# Fitting an antibody to riboflavin kinase

The antibody covers a largely charged surface of a riboflavin kinase from the Parcubacteria group. On one side lie strands and loops, including a run of acidic residues. On the other lies a helical stretch mixing acidic, basic and small nonpolar side chains. All structures and binding effects here are computational predictions, with no experimental measurement behind them.

Target sequence: MHKIVKGVVQKGKGYAGTLGFPTVNIPLADDISGIFAARVTVKEGEAPYMAAVFADPKRKILEAHILDFEDDLVGQEIGIELFEKIRETEKFESEDDLRAAIAEDIKKVRRKL

Starting antibody variable domains: VH: QVQLQESGPGLVAPSQSLSITCTVSGFPLRRQRLNWVRQPPGKGLEWLGMIRSNGKTNYNSALKSRLSISKDNSKSQVFLKMNSLHTDDTARYYCARETEVHPDYWGQGTTLTVSS VL: DIVLTQSPASLSASVGETVTITCRASGNIKMQIAWYQQKQGKSPQLLVYYGKVLMDGVPSRFSGSGSGTQYSLKINSLQPEDFGSYYCQHYDNKKSTFGGGTKLEIK

A model of the two together, with the target as the first chain:
Amino acid sequence: MHKIVKGVVQKGKGYAGTLGFPTVNIPLADDISGIFAARVTVKEGEAPYMAAVFADPKRKILEAHILDFEDDLVGQEIGIELFEKIRETEKFESEDDLRAAIAEDIKKVRRKL
Amino acid sequence: QVQLQESGPGLVAPSQSLSITCTVSGFPLRRQRLNWVRQPPGKGLEWLGMIRSNGKTNYNSALKSRLSISKDNSKSQVFLKMNSLHTDDTARYYCARETEVHPDYWGQGTTLTVSS
Amino acid sequence: DIVLTQSPASLSASVGETVTITCRASGNIKMQIAWYQQKQGKSPQLLVYYGKVLMDGVPSRFSGSGSGTQYSLKINSLQPEDFGSYYCQHYDNKKSTFGGGTKLEIK
């Protein structure tokens, strides 16, 4: 599935950011759910970044951890191309288990570079 | 292929300054963090500092006053400078690419001997 | 700053044995720990990060575990190629530190 979502990065901290994985959030109008490998276009004409993206239809957002990226994007429009579902969403017993799962997602995304 | 190669003076007198260059290839330096780590002969690893994709730096607190890390993205080079050398600074010096927040690709290192 | 106390400093074991190396942090590091192997004369190689995520190509006989302030690297069915030094590393977004190392010698 290839889906491109454009949106303005919202102010606020994503849940994964509280676990040590900084994220940006943009609105999602679709019912897409799960964890995806994605490409993020920050500035037109530049090579995209890879990202691990949580598509959350309940909160109506895409929550993206952009690999190898350090700049503040709040208020800026970005494009997110979801190109591969890595897994369904899961509930975890502890934050450490969730951190490990996110780290595995990032590892899978990096393999696609 | 990701490659990192350190080059430096080999031998330096005490009180002088060190300059080591890390030349990288196989990845865009402008988008990656780079770390410097040293290892005295027969001893463990010591993190020295890092330079971020945006050029900001962080240093080992104990060495901060003597260290400077900079880079030239167009030349794919990162530079380590250290002032006021002591014989205790004798070590193998490594540069390493950081994936997320930990080094994943290391150069072979270059040896610095500080001796009068 | 976080201090890592790694033990033991040296360890001798036979091929086929299971060994465990520990790393104790001076504060809760929330799984922000990695493990490296260094063969004599070579650069360190990353084995494990985020406490228990194995790097590609690392044999499954290596495993990381722990939480809070105490972490371990376990090597099951020790092989001759596992000889060398091992280091834990704590990292956060600003700074990094290494443990003192463990020299693993094969009998």

Residues are numbered sequentially along each chain, not by an antibody numbering scheme. Each mutant is made from the best design so far and compared with it.

## Mutant 1

Light-chain Lys30 to Ala removes a lysine lying against the target's like-charged Arg99. Light-chain Asp56 to Glu lengthens an acid that forms salt bridges with target Lys107 and Arg111. What verdict would you give this pair for predicted binding?

Strongly unfavourable. The mutant has no reliable placement on the target, so its contacts cannot be read. Lost packing at position 30 or altered reach at 56 could be responsible.

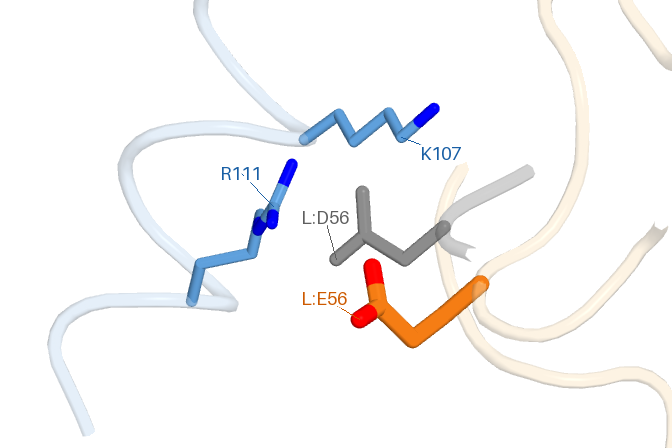
Light-chain Asp56 to Glu beside target Lys107 and Arg111, with the old side chain gray, the new one orange and target residues blue. Throughout, dashed lines are the polar contacts of just the one model drawn; the description keeps to bonds found in a majority of the models.

## Mutant 2

Heavy-chain Arg31 to Tyr changes a residue that hydrogen-bonds to the backbone of target Ala47 and Pro48 and rests on Ala47 and Tyr49. Heavy-chain Gln32 to Lys changes a hydrogen-bond partner of target Asp68, and light-chain Val53 to Glu a neighbour of target Glu104. Is it correct that this mutant outperforms the best design so far in predicted binding?

No, it falls far behind, with no dependable binding geometry. Tyrosine probably cannot reproduce arginine's backbone bonds, and the new glutamate may repel Glu104.

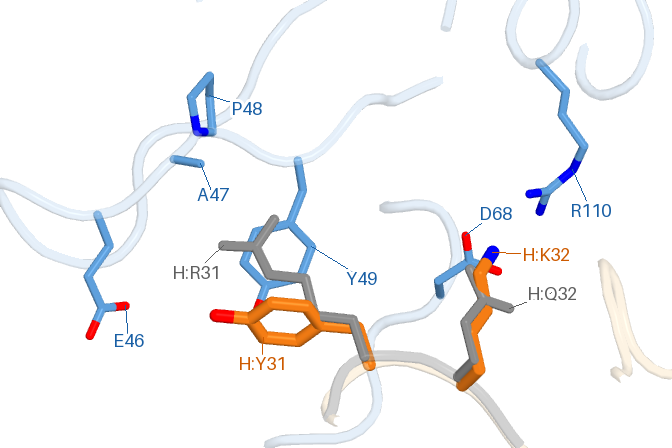
Heavy-chain Arg31 to Tyr and Gln32 to Lys, overlaid on the earlier pose near target Ala47, Pro48, Tyr49 and Asp68.

## Mutant 3

Heavy-chain Glu100 to Pro replaces an acid that hydrogen-bonds to target His65, touches Ile106 and pairs with Arg110, though close to acidic Asp68. Light-chain Tyr49 to Gly removes a framework ring grazing target Ala103 and Lys107, while light-chain Tyr50 to Glu replaces one resting on Phe21 and Ala103. True or false: predicted binding stays about equal?

False; it is far worse, and the complex becomes uncertain. Losing both rings plausibly strips away nonpolar packing, and proline cannot supply glutamate's polar bonds.

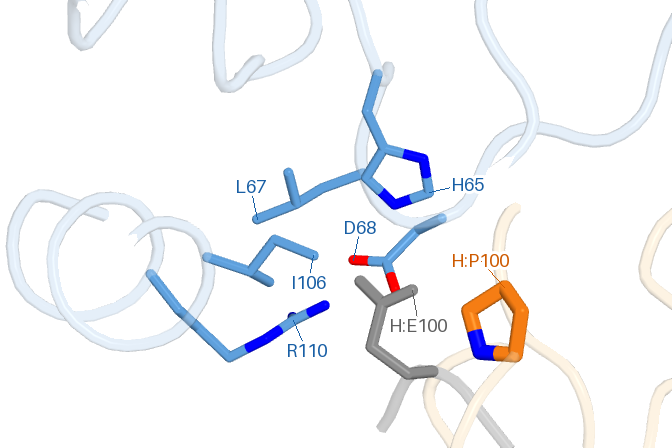
Heavy-chain Glu100 to Pro, overlaid on the earlier pose near target His65, Asp68, Ile106 and Arg110.

## Mutant 4

Heavy-chain Arg31 to Ser shortens the residue reaching target Ala47, Pro48 and Tyr49. Heavy-chain Ser53 to Asn enlarges one whose side chain and backbone hydrogen-bond to target Glu70. How would you judge the predicted effect?

Very unfavourable; no convincing pose emerges. Serine is probably too short to stand in for arginine, although the asparagine may share the blame.

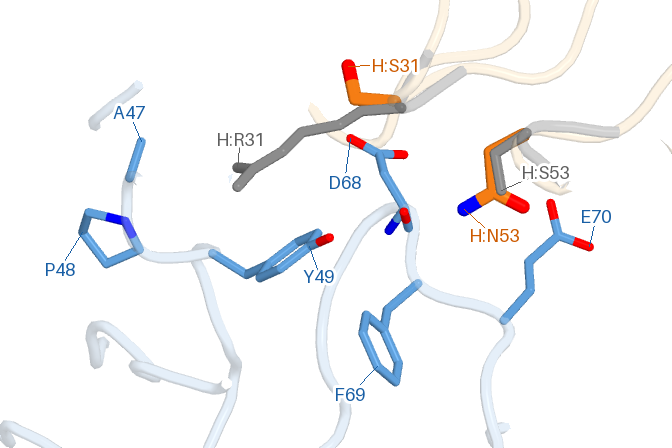
Heavy-chain Arg31 to Ser and Ser53 to Asn, overlaid on the earlier pose near target Ala47, Tyr49 and Glu70.

## Mutant 5

Heavy-chain Glu100 to Arg reverses the charge facing target His65 and Arg110. Light-chain Val53 to His sets a ring where valine meets target Glu104. Does this mutant beat the best design so far in predicted binding?

No, it does much worse and lacks a trustworthy placement. Arginine might suit nearby Asp68, but it would confront Arg110, and histidine may fit poorly against the helix.

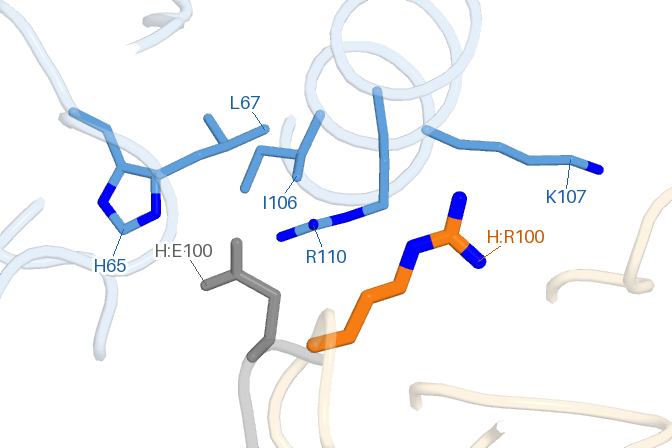
Heavy-chain Glu100 to Arg, overlaid on the earlier pose near target His65, Ile106 and Arg110.

## Mutant 6

Heavy-chain Arg52 to Lys alters a residue that touches and forms a salt bridge with target Glu70. Heavy-chain Thr99 to Ser trims a methyl group from one lying against target Arg110. True or false: the two designs are predicted to bind about equally?

False; the mutant does better, and both replacements carry forward. Lys52 still touches Glu70 without the salt bridge, while Ser99 hydrogen-bonds to Arg110. The smaller serine may position its hydroxyl more freely, though neither change is tested alone.

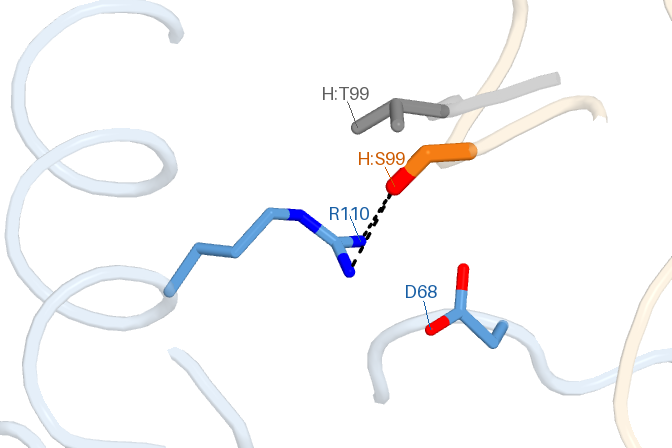
Heavy-chain Thr99 to Ser beside target Asp68 and Arg110.

## Mutant 7

Three heavy-chain replacements come together: Ser53 to Ala, Ser99 to Asp and Glu100 to Asn. Ser53 bonds through its backbone to target Glu70, Ser99 bonds to Arg110, and Glu100 now engages His65, Leu67, Asp68, Ile106 and Arg110. What is your verdict on predicted binding?

It drops sharply, leaving no credible pose. Moving the acid to position 99 may bring it too near Asp68, while the shorter asparagine may miss glutamate's partners.

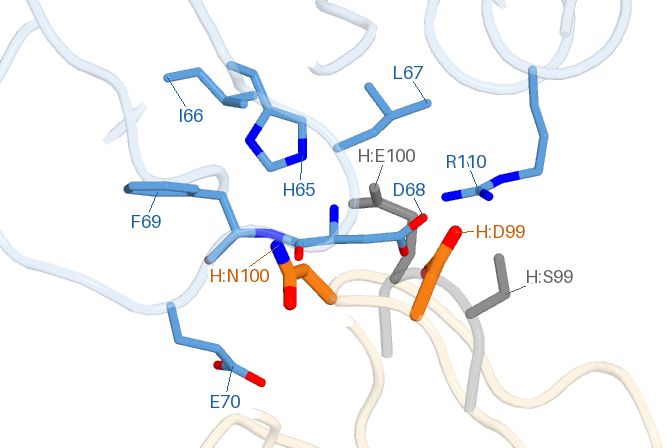
Heavy-chain Ser99 to Asp and Glu100 to Asn, overlaid on the earlier pose near target His65, Asp68 and Arg110.

## Mutant 8

Light-chain Lys52 to Arg changes a residue that pairs with target Asp97 and lies on Ala100. Light-chain Val53 to Ile extends one now touching target Ala103. Is it correct to expect stronger binding than from the best design so far?

Yes, the prediction improves, and both replacements are kept. Arg52 retains lysine's contacts and adds a hydrogen bond to the Asp96 backbone, plausibly because its broad tip offers more donors. Ile53 reaches both Ala103 and Glu104. At target Glu70, heavy-chain Asn54 gains contact as Ser53 loses its backbone bond.

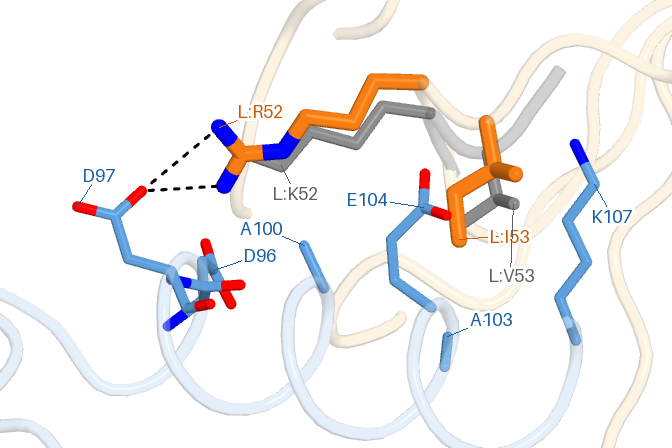
Light-chain Lys52 to Arg and Val53 to Ile beside target Asp96, Asp97, Ala100, Ala103 and Glu104.

## Mutant 9

Heavy-chain Gln32 to Tyr replaces the hydrogen-bond partner of target Asp68. Heavy-chain Ser53 to Arg adds a positive charge where serine only brushes Asp68 and Glu70. True or false: predicted binding is about unchanged?

False; it is worse. Tyr32 rests on Asp68, and Arg53 forms salt bridges with both acids and touches Phe69. However, heavy-chain Arg31 loses its Ala47 packing and Pro48 bond, and heavy-chain Arg33 its Glu70 packing. The new bulk may be displacing its neighbours.

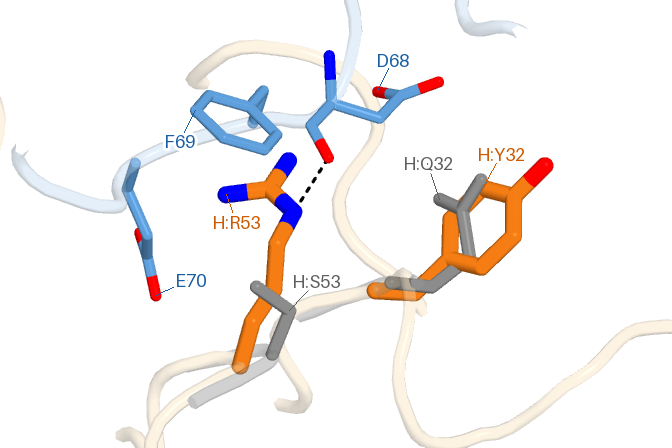
Heavy-chain Gln32 to Tyr and Ser53 to Arg beside target Asp68, Phe69 and Glu70.

## Mutant 10

Light-chain Arg52 to Asn shortens and neutralises the residue spanning target Asp96, Asp97 and Ala100. Light-chain Ile53 to Phe enlarges the one against Ala103 and Glu104. How would you rate the pair for predicted binding?

Highly unfavourable, with the antibody's placement left uncertain. Asparagine cannot form the Asp97 salt bridge, and phenylalanine may crowd the helix.

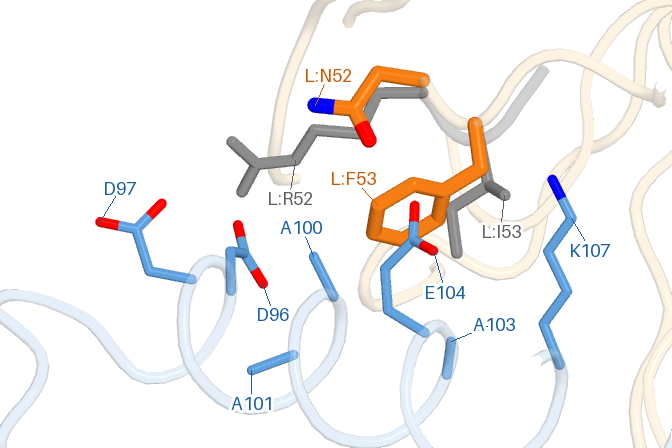
Light-chain Arg52 to Asn and Ile53 to Phe, overlaid on the earlier pose near target Asp96, Asp97, Ala103 and Glu104.

## Mutant 11

Heavy-chain Gln32 to His and Asn54 to Ser change residues that respectively bond to target Asp68 and touch Glu70. Light-chain Ile53 to Val shortens the residue against Ala103 and Glu104. Is this mutant predicted to outperform the best design so far?

No, it underperforms. Val53 keeps isoleucine's partners, and light-chain Met31 gains contact with target Arg99, but His32 and Ser54 hardly reach their acids. A looser hold on the acidic loop is the likely cost.

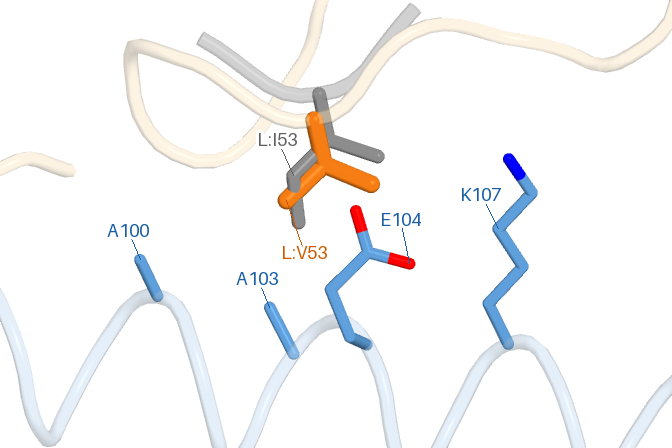
Light-chain Ile53 to Val beside target Ala103 and Glu104.

## Mutant 12

Heavy-chain Gln32 to His, at target Asp68, and light-chain Ile53 to Val, at Ala103 and Glu104, return. With them comes light-chain Asp56 to Lys, reversing the charge paired with target Lys107 and Arg111. True or false: predicted binding roughly matches the best design so far?

False; it is weaker. Lys56 finds no steady partner, probably repelled by the basic pair, and His32 again only grazes Asp68. Val53 adds contact with Lys107. On the heavy chain, Ser53 regains its Glu70 bonds, but Arg31 loses its Pro48 bond and Asn54 leaves Glu70.

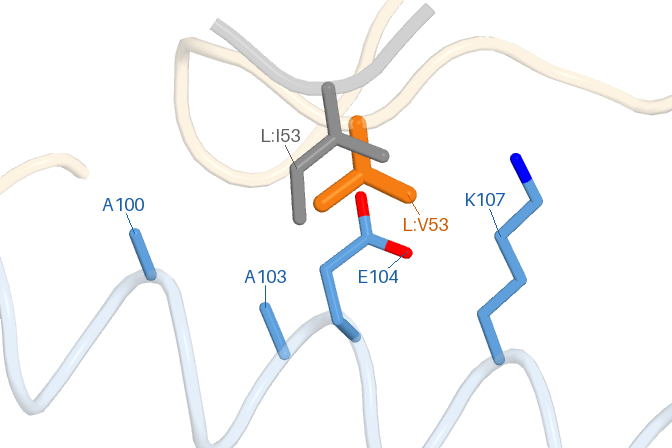
Light-chain Ile53 to Val beside target Ala103, Glu104 and Lys107.

## Mutant 13

Heavy-chain Arg33 to Asn and Lys52 to Tyr replace two basic residues touching target Glu70, with Arg33 also forming a salt bridge. What verdict does predicted binding deserve?

A strongly unfavourable one, and no reliable complex emerges. Glu70 presumably needs a positive partner, and these replacements remove both at once.

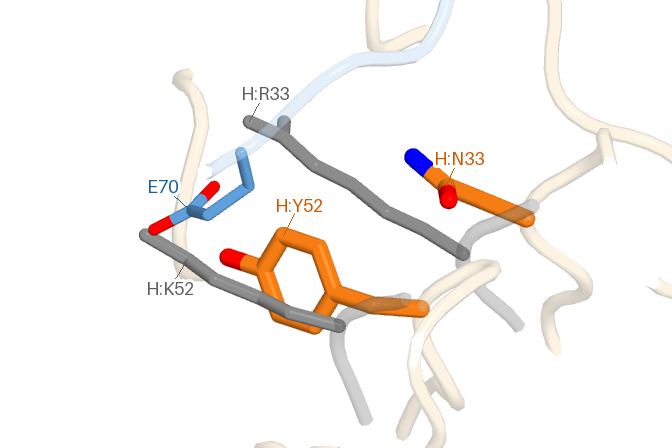
Heavy-chain Arg33 to Asn and Lys52 to Tyr beside target Glu70.

## Mutant 14

Heavy-chain Gln32 to Tyr again replaces the hydrogen-bond partner of target Asp68. Light-chain Met31 to Ile puts a branched side chain where methionine touches target Asp96, and light-chain Ile53 to Val trims the residue against Ala103 and Glu104. Is it correct that predicted binding surpasses the best design so far?

Yes, and all three carry forward. Ile31 spreads across Asp96, Arg99 and Ala100, Val53 keeps Glu104, and Tyr32 rests on Asp68. Heavy-chain Ser99 and the Glu100 backbone gain hydrogen bonds to Asp68, although Glu100 loses its Arg110 salt bridge. Broader helix packing and a better-held Asp68 may together explain the gain.

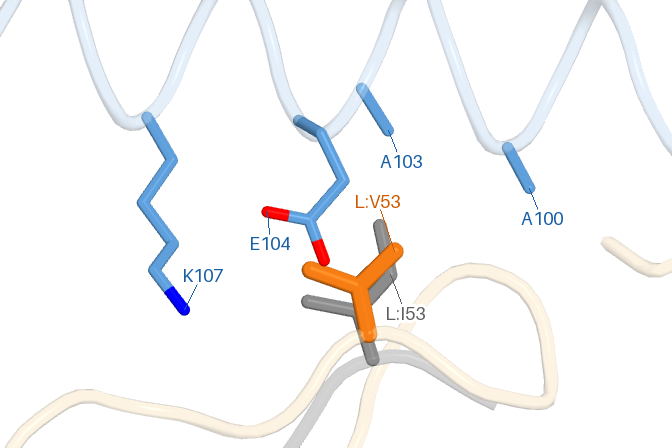
Light-chain Ile53 to Val beside target Ala100, Ala103 and Glu104.

## Mutant 15

Heavy-chain Ser53 to Arg enlarges a residue now touching target Glu70. Light-chain Lys30 to Glu reverses the charge lying against target Arg99. True or false: the mutant and the best design so far are predicted to bind similarly?

False; the mutant is far worse. Yet Arg53 forms salt bridges with Asp68 and Glu70, Glu30 with Arg99, and heavy-chain Glu100 with Arg110. Heavy-chain Arg31 loses Ala47, and Ser99 its Asp68 bond. Arg53 may again be disturbing its neighbours, but these contacts do not explain so large a fall.

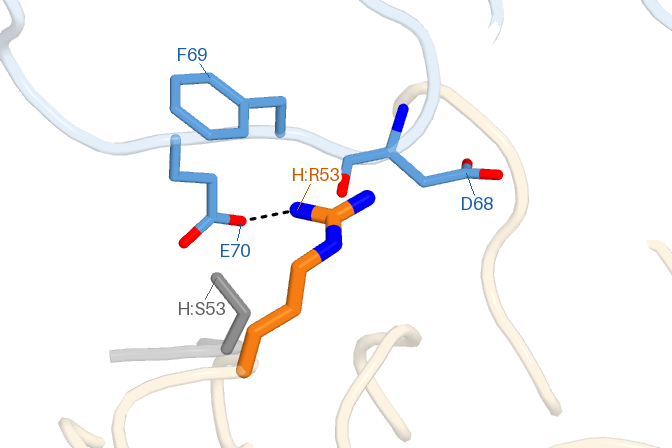
Heavy-chain Ser53 to Arg beside target Asp68, Phe69 and Glu70.

## Mutant 16

Heavy-chain Ser53 to Arg and Asn54 to Lys put long basic side chains in place of two residues touching target Glu70. How would you judge their predicted effect on binding?

Unfavourable. Arg53 lies on Phe69 and Glu70, Lys54 pairs with Asp71, and heavy-chain Glu100 regains its Arg110 salt bridge. Meanwhile heavy-chain Arg31 loses its Ala47 packing, Lys52 leaves Glu70, and Ser99 loses its Asp68 bond. Crowding seems to outweigh the added attraction.

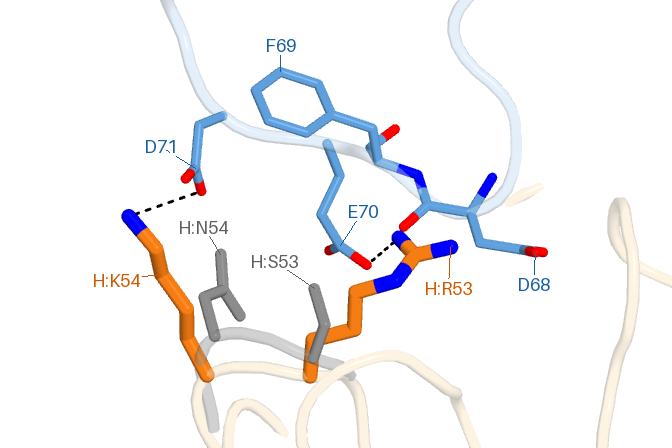
Heavy-chain Ser53 to Arg and Asn54 to Lys beside target Asp68, Phe69, Glu70 and Asp71.

## What this target wants from a binder

Mutant 14 is the best overall, with a confidently modelled interface and far better predicted binding than the start. It carries heavy-chain Gln32 to Tyr, Arg52 to Lys and Thr99 to Ser, plus light-chain Met31 to Ile and Lys52 to Arg.

Its sequence: VH: QVQLQESGPGLVAPSQSLSITCTVSGFPLRRYRLNWVRQPPGKGLEWLGMIKSNGKTNYNSALKSRLSISKDNSKSQVFLKMNSLHTDDTARYYCARESEVHPDYWGQGTTLTVSS VL: DIVLTQSPASLSASVGETVTITCRASGNIKIQIAWYQQKQGKSPQLLVYYGRVLMDGVPSRFSGSGSGTQYSLKINSLQPEDFGSYYCQHYDNKKSTFGGGTKLEIK

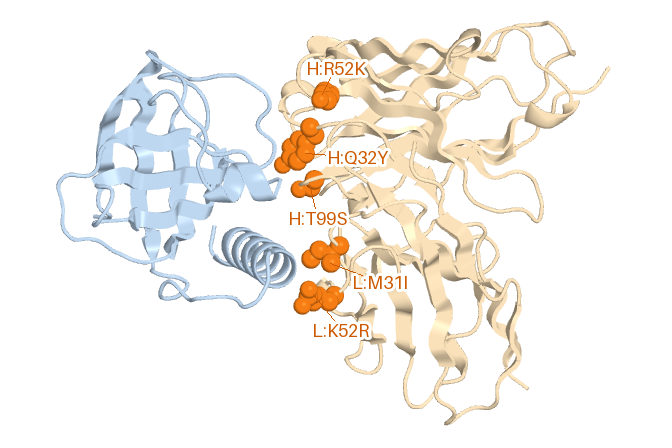
The whole final complex, with the target pale blue, the antibody pale orange and side chains differing from the start as orange spheres.

Because replacements come in groups, individual preferences are inferences. On the heavy chain, the predictions favor Arg31 reaching the target backbone at Ala47 and Pro48, and basic residues at 33 and 52 facing Glu70, with compact polar neighbours at 53 and 54. Target Asp68 suits packing from Tyr32 and hydrogen bonds from Ser99 and the Glu100 backbone. Ser99 also bonds to Arg110, and Glu100 to His65.

On the light chain, they favor nonpolar packing from Ile31 along the helix, Tyr50 against target Phe21 and Ala103, and valine or isoleucine at 53. Charges matter too: Arg52 faces target Asp97, and Asp56 faces Lys107 and Arg111.

The predictions discourage rings or an acid at light-chain 53, and replacing heavy-chain Arg31, heavy-chain Glu100 or light-chain Lys30, despite that lysine's like-charged neighbour. They also discourage arginine at heavy-chain 53, where extra salt bridges come with the loss of established contacts.